# Antibody mutations against a Neiella STAS domain-containing protein

The target is a STAS domain-containing protein from Neiella, possibly one domain of a longer chain. The binder is an antibody Fv that meets it on a mostly helical site.

Target sequence: MKMNWQDSALVTELTKQGNRWLLAGAFDRFSLMSVWPQLKALPTGSDITLDLQKLGRVDSAGLAGLVQLRIKAEQQQVALNFENVPQQLCHMAHLFNVDVLLALPRQNTSEVENS

Starting antibody: VH: EVKLHQSGAELVNPGASVKISCKAPGYISNFLPMEWVKQRPGHGLEWIGEIWPFVDLANYNEKFKDKATFTADTSSNTAYMQLSSLTSDDSAVYYCAKDDFLYWGQGTTVTVSS VL: DIELTQSPSSMYASLGERVTITCKASQDISNQLNWFQQKPGKSPKTLIYHANKLKDGVPSRFSGSGSGQDYSLIISSLEFEDMGIYYCLQDGSYPFTFGGGTKLELK

Here is the predicted structure of the unmutated complex.
């Protein structure tokens, strides 16, 4: 089945409302390079909240972008906070051992009571 | 602190290829892009491109798209740049850089002989 | 491609002098500007990132200022070890581009 191009693409959009930033659409291997220059432009000394409520698709490239963003924020003394993080992203962060670095909740950490 | 170590100098014939390595230690560094830069005497610095090693995602300066190929081995924390079809214009010092150019490798001199 | 124009291309200055080197971008780069020092036979050394943030271990006589399209590197009191070539780099838009360099020599 041939996919309609418009149906298969999410438009990536970064909206900055003061210290509250909304990242919407896709944050994946196809969108990282287009949004990364705007996303990494953290204002030194700010408290930035990155709201991920409107993310539709994310993959390991998006995860890598968040890892670098966290490291840049620490270097620039920007207090960076992630809100409304999709569960898929939390699972990937745990799988690749970057959940603590990103200050994300651990996923699937419950003990198995019946083995 | 990131310490980048590049492979040694290369003397090569025109038309050959060369592969330069850059090691950036640490698991987390595999999530960060490795930048590649060319410097010729009297020509300043040129950005060749970058590779995000964990996701194997390369982004090339259009000028170098047919000249350079980036690869990475995340198990060894090593990124590579291959330069193909070498000419005298490719004689330069090549640098890797990490973390948005905060850390630089020591450089690899490539000399294309006649 | 964003062009970075550095001024001056070369200059002489005396020890203790305040030195200012400028970098003008062809469009707004939102403080995504870095400054490097390069000495003969050495790799570039990062001084300033994000327009005005001093890298750890760099002497406090170095500072960066500017916004939008216009940026400056300032050496408040020149020391002998500050001679070399200074470059700016924008990493705000692909492809990333460097300025042409400023050679700083002792008068």

Structures and binding outcomes here are all computer predictions, with nothing measured in the lab. Residues are numbered sequentially along each chain, not by an antibody scheme.

The heavy chain covers a largely nonpolar target surface that includes Met33, Trp36, Ala64, Val67, Phe96 and Val98. The light chain lies over a more polar region around target Lys40, Thr44 and Gln76. Each trial makes one mutation in the template, the best design so far, and is compared with it.

## Trial 1: heavy-chain leucine 32 to tyrosine

Tyrosine at heavy-chain position 32 comes out behind in the prediction. The CDR-H1 leucine rests against target Gln68 and Ile71. A larger ring may fit poorly against this helix, but the variant has no reliable pose to check.

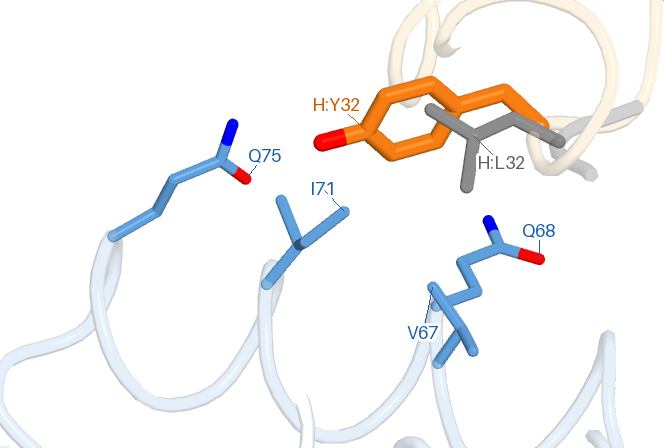
Heavy-chain leucine 32 to tyrosine, with the old side chain gray, the new one orange, and target Val67, Gln68, Ile71 and Gln75 blue. In every panel, a dashed line is a polar contact in that particular model; some don't hold up in repeat predictions, and the text doesn't count them.

## Trial 2: light-chain asparagine 52 to tyrosine

Light-chain Tyr52 finishes about level with the template and is not kept. The CDR-L2 asparagine has no lasting target contact, whereas tyrosine lies against target Thr44 and hydrogen bonds to it. Meanwhile heavy-chain Tyr27 loses its packing against target Phe96, which may offset the gain.

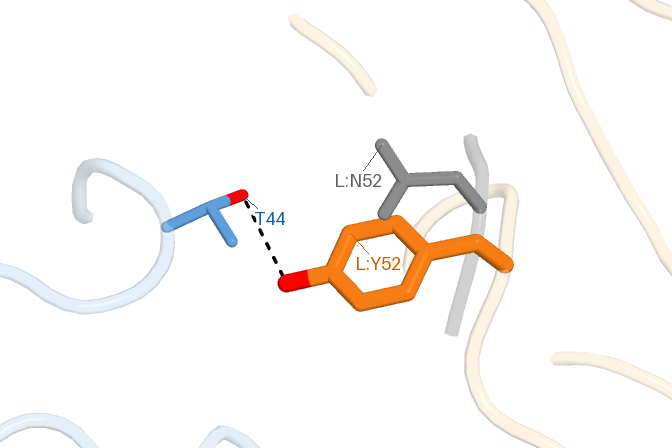
Light-chain asparagine 52 to tyrosine, with target Thr44.

## Trial 3: heavy-chain phenylalanine 54 to asparagine

The prediction puts heavy-chain Asn54 far behind. The CDR-H2 phenylalanine sits against target Ser60 and Phe96, and the variant cannot be placed with confidence. A small, polar amide is probably a poor substitute for that nonpolar contact.

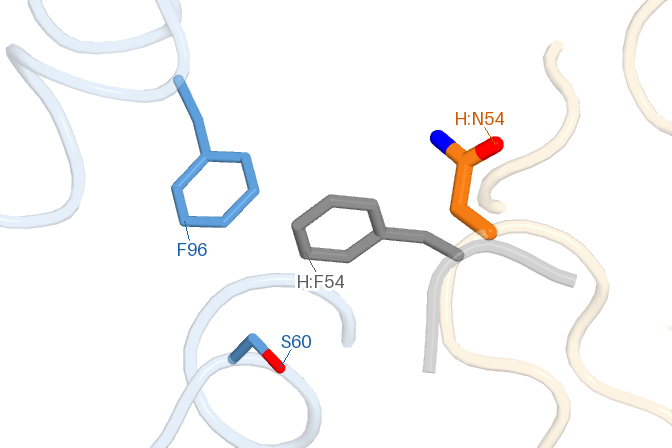
Heavy-chain phenylalanine 54 to asparagine, with target Ser60 and Phe96.

## Trial 4: heavy-chain tryptophan 52 to serine

With heavy-chain Ser52, the design falls far behind in the prediction. The CDR-H2 tryptophan spans two helical stretches, touching target Leu32, Met33 and Trp36 on one and Ala64, Gly65 and Gln68 on the other. The variant's pose is uncertain, but serine is presumably too small to bridge them.

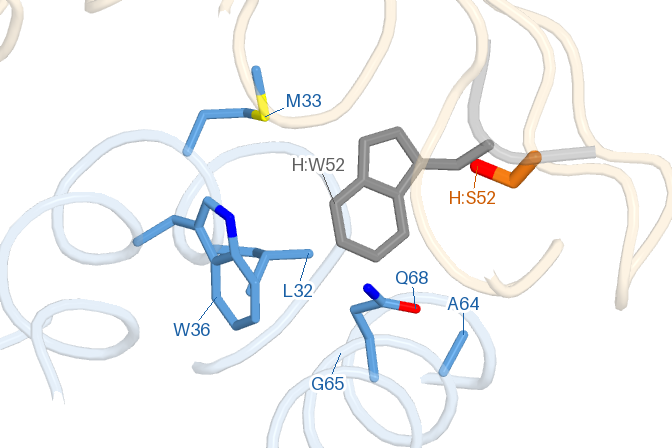
Heavy-chain tryptophan 52 to serine, with target Leu32, Met33, Trp36, Ala64, Gly65 and Gln68.

## Trial 5: light-chain lysine 53 to threonine

Light-chain Thr53 leaves the prediction essentially unchanged, so the template stays. This CDR-L2 position trades a hydrogen bond to target Gln77 for one to target Thr44, apparently an even exchange.

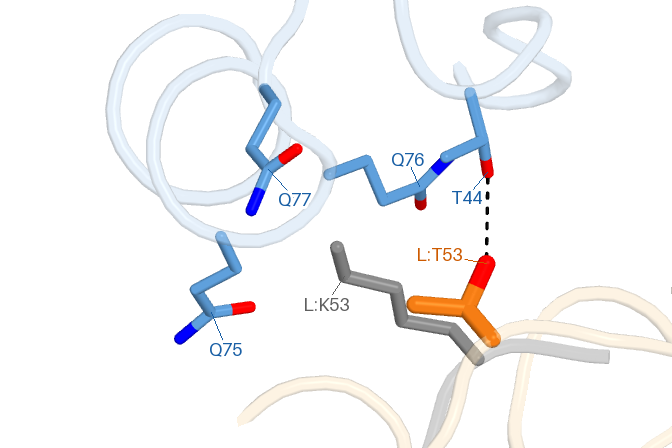
Light-chain lysine 53 to threonine, with target Thr44, Gln75, Gln76 and Gln77.

## Trial 6: heavy-chain phenylalanine 31 to tryptophan

Heavy-chain Trp31 comes out ahead in the prediction and enters the template. The CDR-H1 phenylalanine contacts target Ala64, Val67, Phe96 and Val98. Tryptophan keeps these and also reaches target Leu63, suggesting that its larger ring system fills the hydrophobic patch more completely.

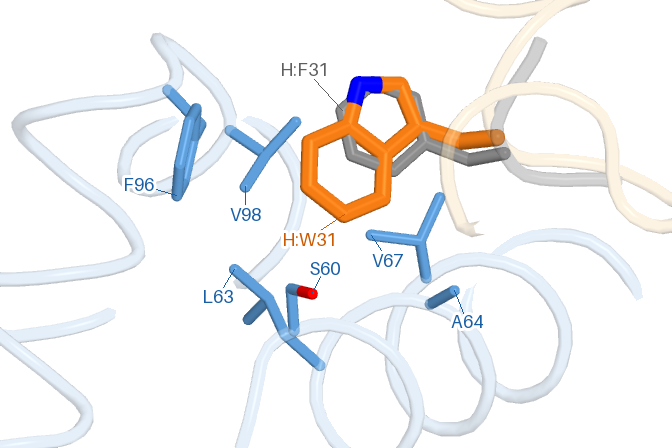
Heavy-chain phenylalanine 31 to tryptophan, with target Leu63, Ala64, Val67, Phe96 and Val98.

## Trial 7: light-chain lysine 53 to leucine

The prediction places light-chain Leu53 ahead, and it is carried forward. In the current template, the lysine only grazes target Thr44, Gln76 and Gln77, while leucine settles against Thr44 and Gln76. Polar residues also offer carbon surface, and covering it seems more useful here than the hydrogen bond threonine offers.

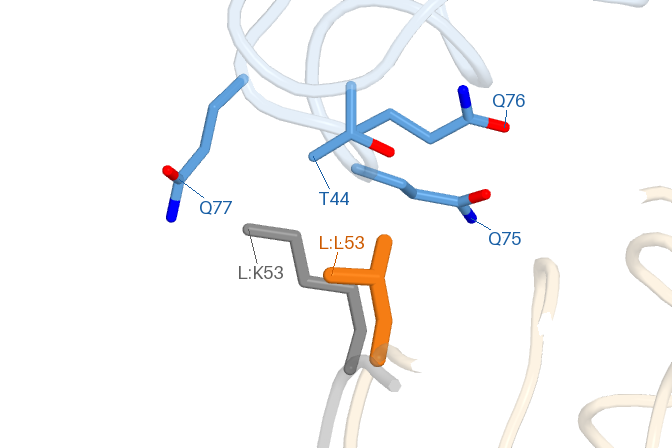
Light-chain lysine 53 to leucine, with target Thr44, Gln75, Gln76 and Gln77.

## Trial 8: heavy-chain leucine 57 to tyrosine

Heavy-chain Tyr57 lands far behind in the prediction. Both side chains contact target Met33 from CDR-H2, but hydrogen bonds disappear elsewhere: from heavy-chain Tyr27 to the target Phe96 backbone, and from the heavy-chain Val55 backbone to target Arg29. The bulkier ring may shift how the loops sit.

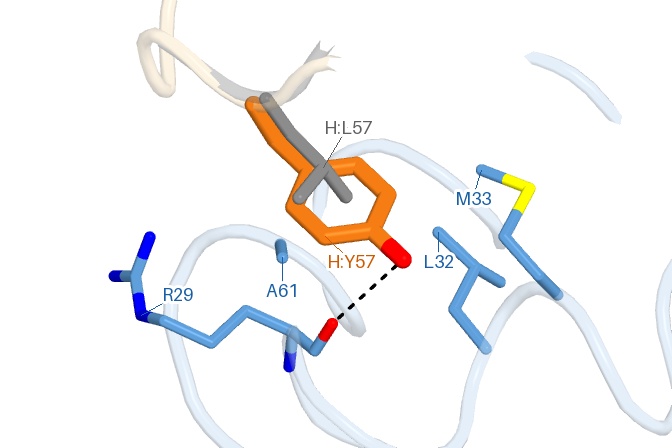
Heavy-chain leucine 57 to tyrosine, with target Arg29, Leu32, Met33 and Ala61.

## Trial 9: light-chain phenylalanine 96 to tryptophan

Light-chain Trp96 moves ahead in the prediction and joins the template. The CDR-L3 phenylalanine only brushes target Lys40, and tryptophan makes similarly faint contact with target Pro37 and Lys40. Light-chain Gln32 gains a hydrogen bond to that lysine, so the benefit may be indirect. The ring's own contacts do not explain it.

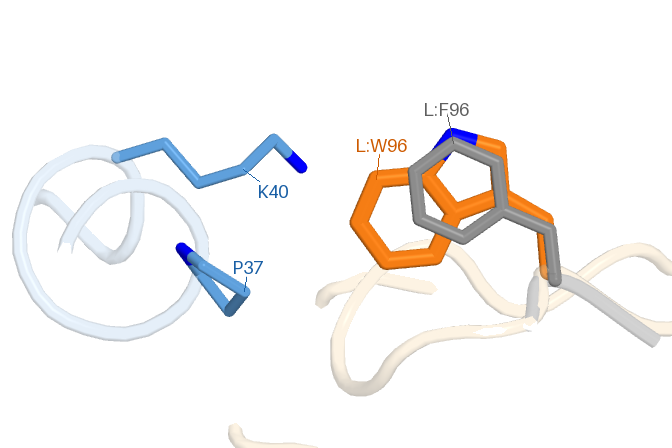
Light-chain phenylalanine 96 to tryptophan, with target Pro37 and Lys40.

## Trial 10: heavy-chain valine 55 to arginine

Heavy-chain Arg55 trails the template in the prediction. Like valine, it lies against target Ser60 and Ala61, and it adds a hydrogen bond to Ser60. However, the backbone hydrogen bonds from heavy-chain positions 55 and 56 to target Arg29 are lost. A long, positive side chain may be unwelcome so near another arginine.

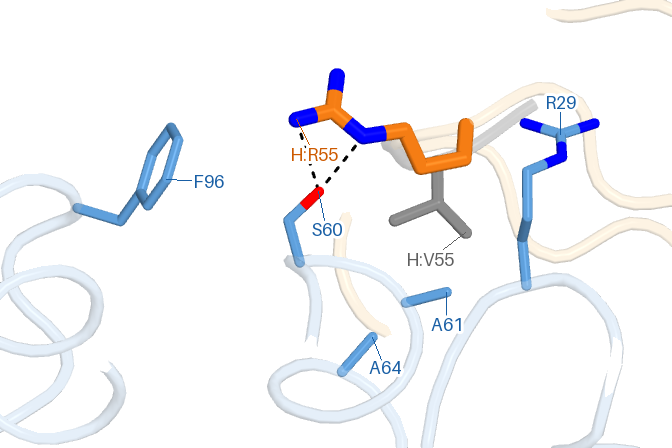
Heavy-chain valine 55 to arginine, with target Arg29, Ser60, Ala61, Ala64 and Phe96.

## Trial 11: heavy-chain tyrosine 27 to phenylalanine

Heavy-chain Phe27 roughly ties with the template and is not adopted. Without its hydroxyl, this CDR-H1 residue loses the hydrogen bond to the target Phe96 backbone and keeps no consistent contact. Heavy-chain Asp100 also stops packing against target Lys72. Neither interaction appears essential.

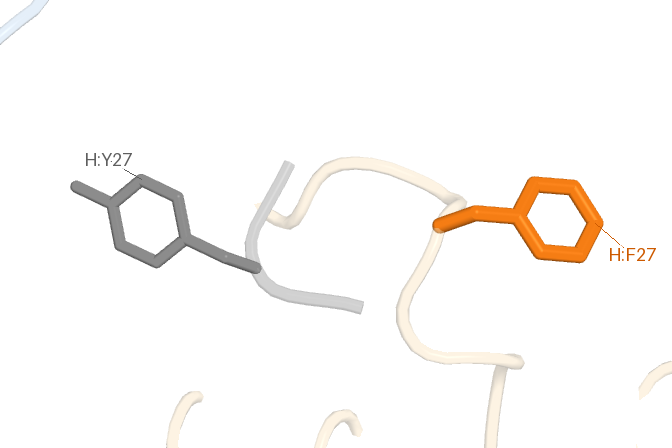
Heavy-chain tyrosine 27 to phenylalanine, with the old binder laid onto the new pose and no target residue near enough to draw.

## Trial 12: heavy-chain tryptophan 31 to tyrosine

Tyrosine at heavy-chain position 31 comes out behind in the prediction. It still contacts target Ala64, Val67 and Val98, but loses Leu63 and exchanges packing against Phe96 for a hydrogen bond to its backbone. Heavy-chain Phe54 gains contact with target Ser60, while heavy-chain Asp56 loses its backbone bond to target Arg29. The new polar contact seemingly cannot replace tryptophan's hydrophobic coverage.

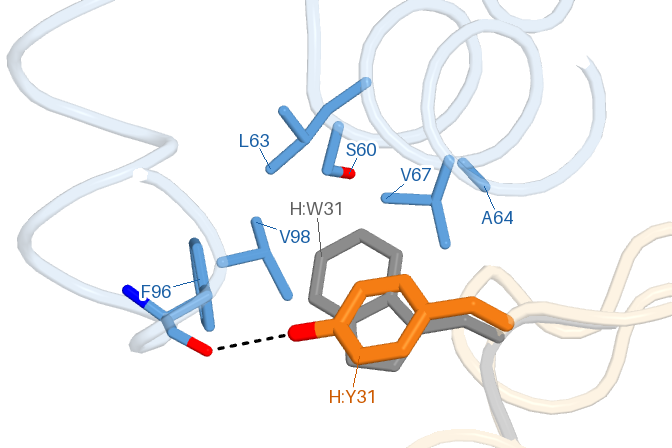
Heavy-chain tryptophan 31 to tyrosine, with target Leu63, Ala64, Val67, Phe96 and Val98.

## Trial 13: heavy-chain proline 33 to serine

Heavy-chain Ser33 drops the design far behind in the prediction. The proline rests on target Gln68, and no dependable pose emerges for the variant. Proline restricts the backbone, so serine may loosen CDR-H1 as well as offer less packing surface.

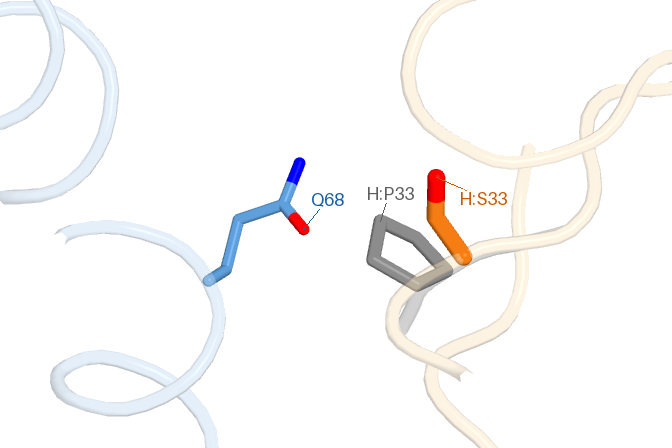
Heavy-chain proline 33 to serine, with target Gln68 and the variant laid onto the earlier design's pose.

## Trial 14: heavy-chain phenylalanine 54 to methionine

The prediction is about even for heavy-chain Met54, and phenylalanine stays. Both contact target Phe96. Elsewhere, packing is gained at target Ala64 and Lys40 and lost at Lys72, and heavy-chain Tyr27 loses its hydrogen bond. Taken with the asparagine result, this suggests that position 54 needs hydrophobic bulk but not necessarily a ring.

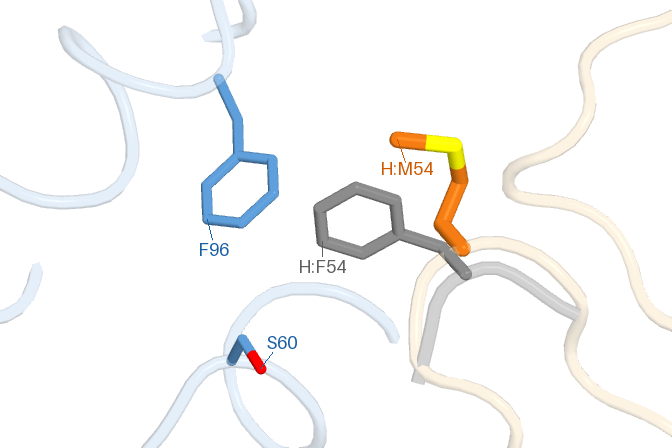
Heavy-chain phenylalanine 54 to methionine, with target Ser60 and Phe96.

## Trial 15: heavy-chain leucine 57 to tyrosine

On a template that now carries light-chain Trp96, heavy-chain Tyr57 again comes out far behind in the prediction. Leucine sits against target Met33, whereas tyrosine only skims Met33 and Arg29. Heavy-chain Ile28 picks up target Leu101, but heavy-chain Val55 and Asp56 lose their backbone bonds to target Arg29. Both tyrosine trials disturb bonding to this arginine, making that a plausible cause.

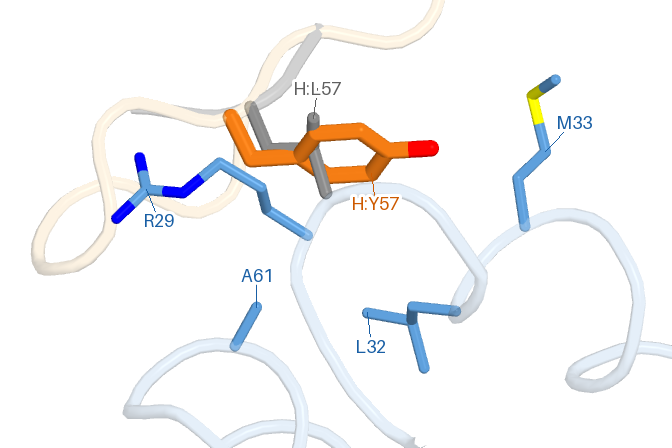
Heavy-chain leucine 57 to tyrosine, with target Arg29, Leu32, Met33 and Ala61.

## Trial 16: light-chain tyrosine 49 to histidine

Light-chain His49 runs about level in the prediction and is not retained. The framework tyrosine hydrogen bonds to the backbone of target Gln75, a residue histidine hardly reaches. Light-chain His50 swaps its bonds to target Leu42 and Thr44 for one to Lys72. Heavy-chain Ile28 and Leu32 gain packing against target Leu101 and Val67, respectively, which may balance the losses.

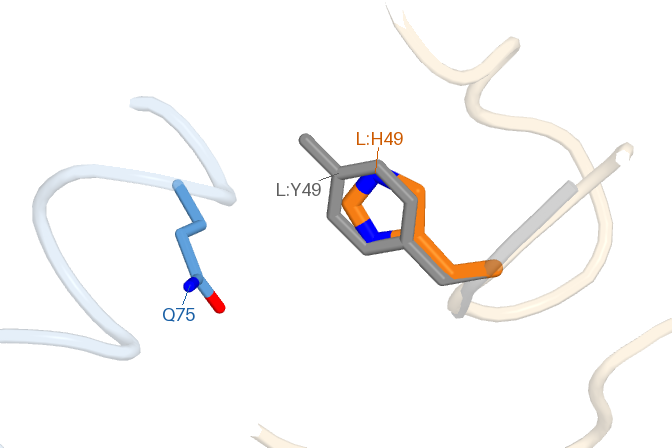
Light-chain tyrosine 49 to histidine, with target Gln75.

## Trial 17: heavy-chain tryptophan 31 to methionine

Heavy-chain Met31 falls behind in the prediction. It reaches target Leu63, Val67 and Val98 but gives up Ala64 and Phe96, and heavy-chain Asp100 loses its packing against target Lys72. Reaching Leu63 is apparently not enough, and a slender, flexible chain probably covers this patch less well than a broad ring.

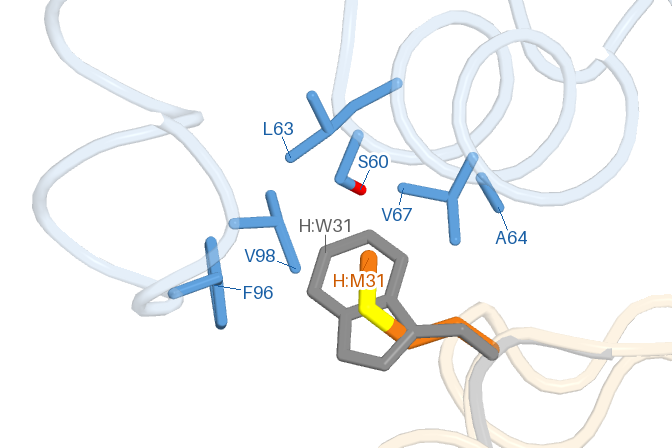
Heavy-chain tryptophan 31 to methionine, with target Leu63, Ala64, Val67, Phe96 and Val98.

## The mutations carried forward

The best design combines heavy-chain phenylalanine 31 to tryptophan, light-chain lysine 53 to leucine and light-chain phenylalanine 96 to tryptophan. It comes out far ahead of the starting antibody in the prediction, and its interface is modelled with confidence.

Final antibody: VH: EVKLHQSGAELVNPGASVKISCKAPGYISNWLPMEWVKQRPGHGLEWIGEIWPFVDLANYNEKFKDKATFTADTSSNTAYMQLSSLTSDDSAVYYCAKDDFLYWGQGTTVTVSS VL: DIELTQSPSSMYASLGERVTITCKASQDISNQLNWFQQKPGKSPKTLIYHANLLKDGVPSRFSGSGSGQDYSLIISSLEFEDMGIYYCLQDGSYPWTFGGGTKLELK

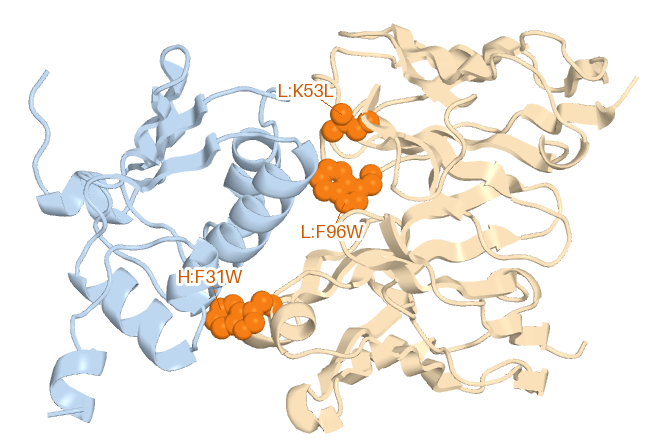
The whole final complex, with the target pale blue, the binder pale orange and the side chains that differ from the start as orange spheres.

## What this target wants from a binder

The predictions favor a hydrophobic heavy-chain core. Tryptophan suits position 31 better than phenylalanine, tyrosine or methionine, probably because it alone covers target Leu63, Ala64, Val67, Phe96 and Val98 together. They also favor keeping heavy-chain Trp52 across the helices, Leu32 and Pro33 against target Gln68, and a sizeable nonpolar residue, phenylalanine or methionine, at heavy-chain position 54. Heavy-chain Val55 and Leu57 appear compact enough to preserve the backbone bonds to target Arg29.

On the light chain, the predictions favor leucine at 53, against target Thr44 and Gln76, and tryptophan at 96, near target Lys40. Salt bridges from light-chain Asp91 to target Lys40 and from heavy-chain Asp100 to target Lys72 also belong to the modelled interface, though neither aspartate is tested. Adding, swapping or removing hydrogen bonds at light-chain positions 49, 52 and 53 or heavy-chain position 27 makes little predicted difference.

The changes the predictions warn against are all in the heavy chain: small polar residues at 33, 52 or 54, tyrosine at 32 or 57, arginine at 55, and narrower coverage at 31.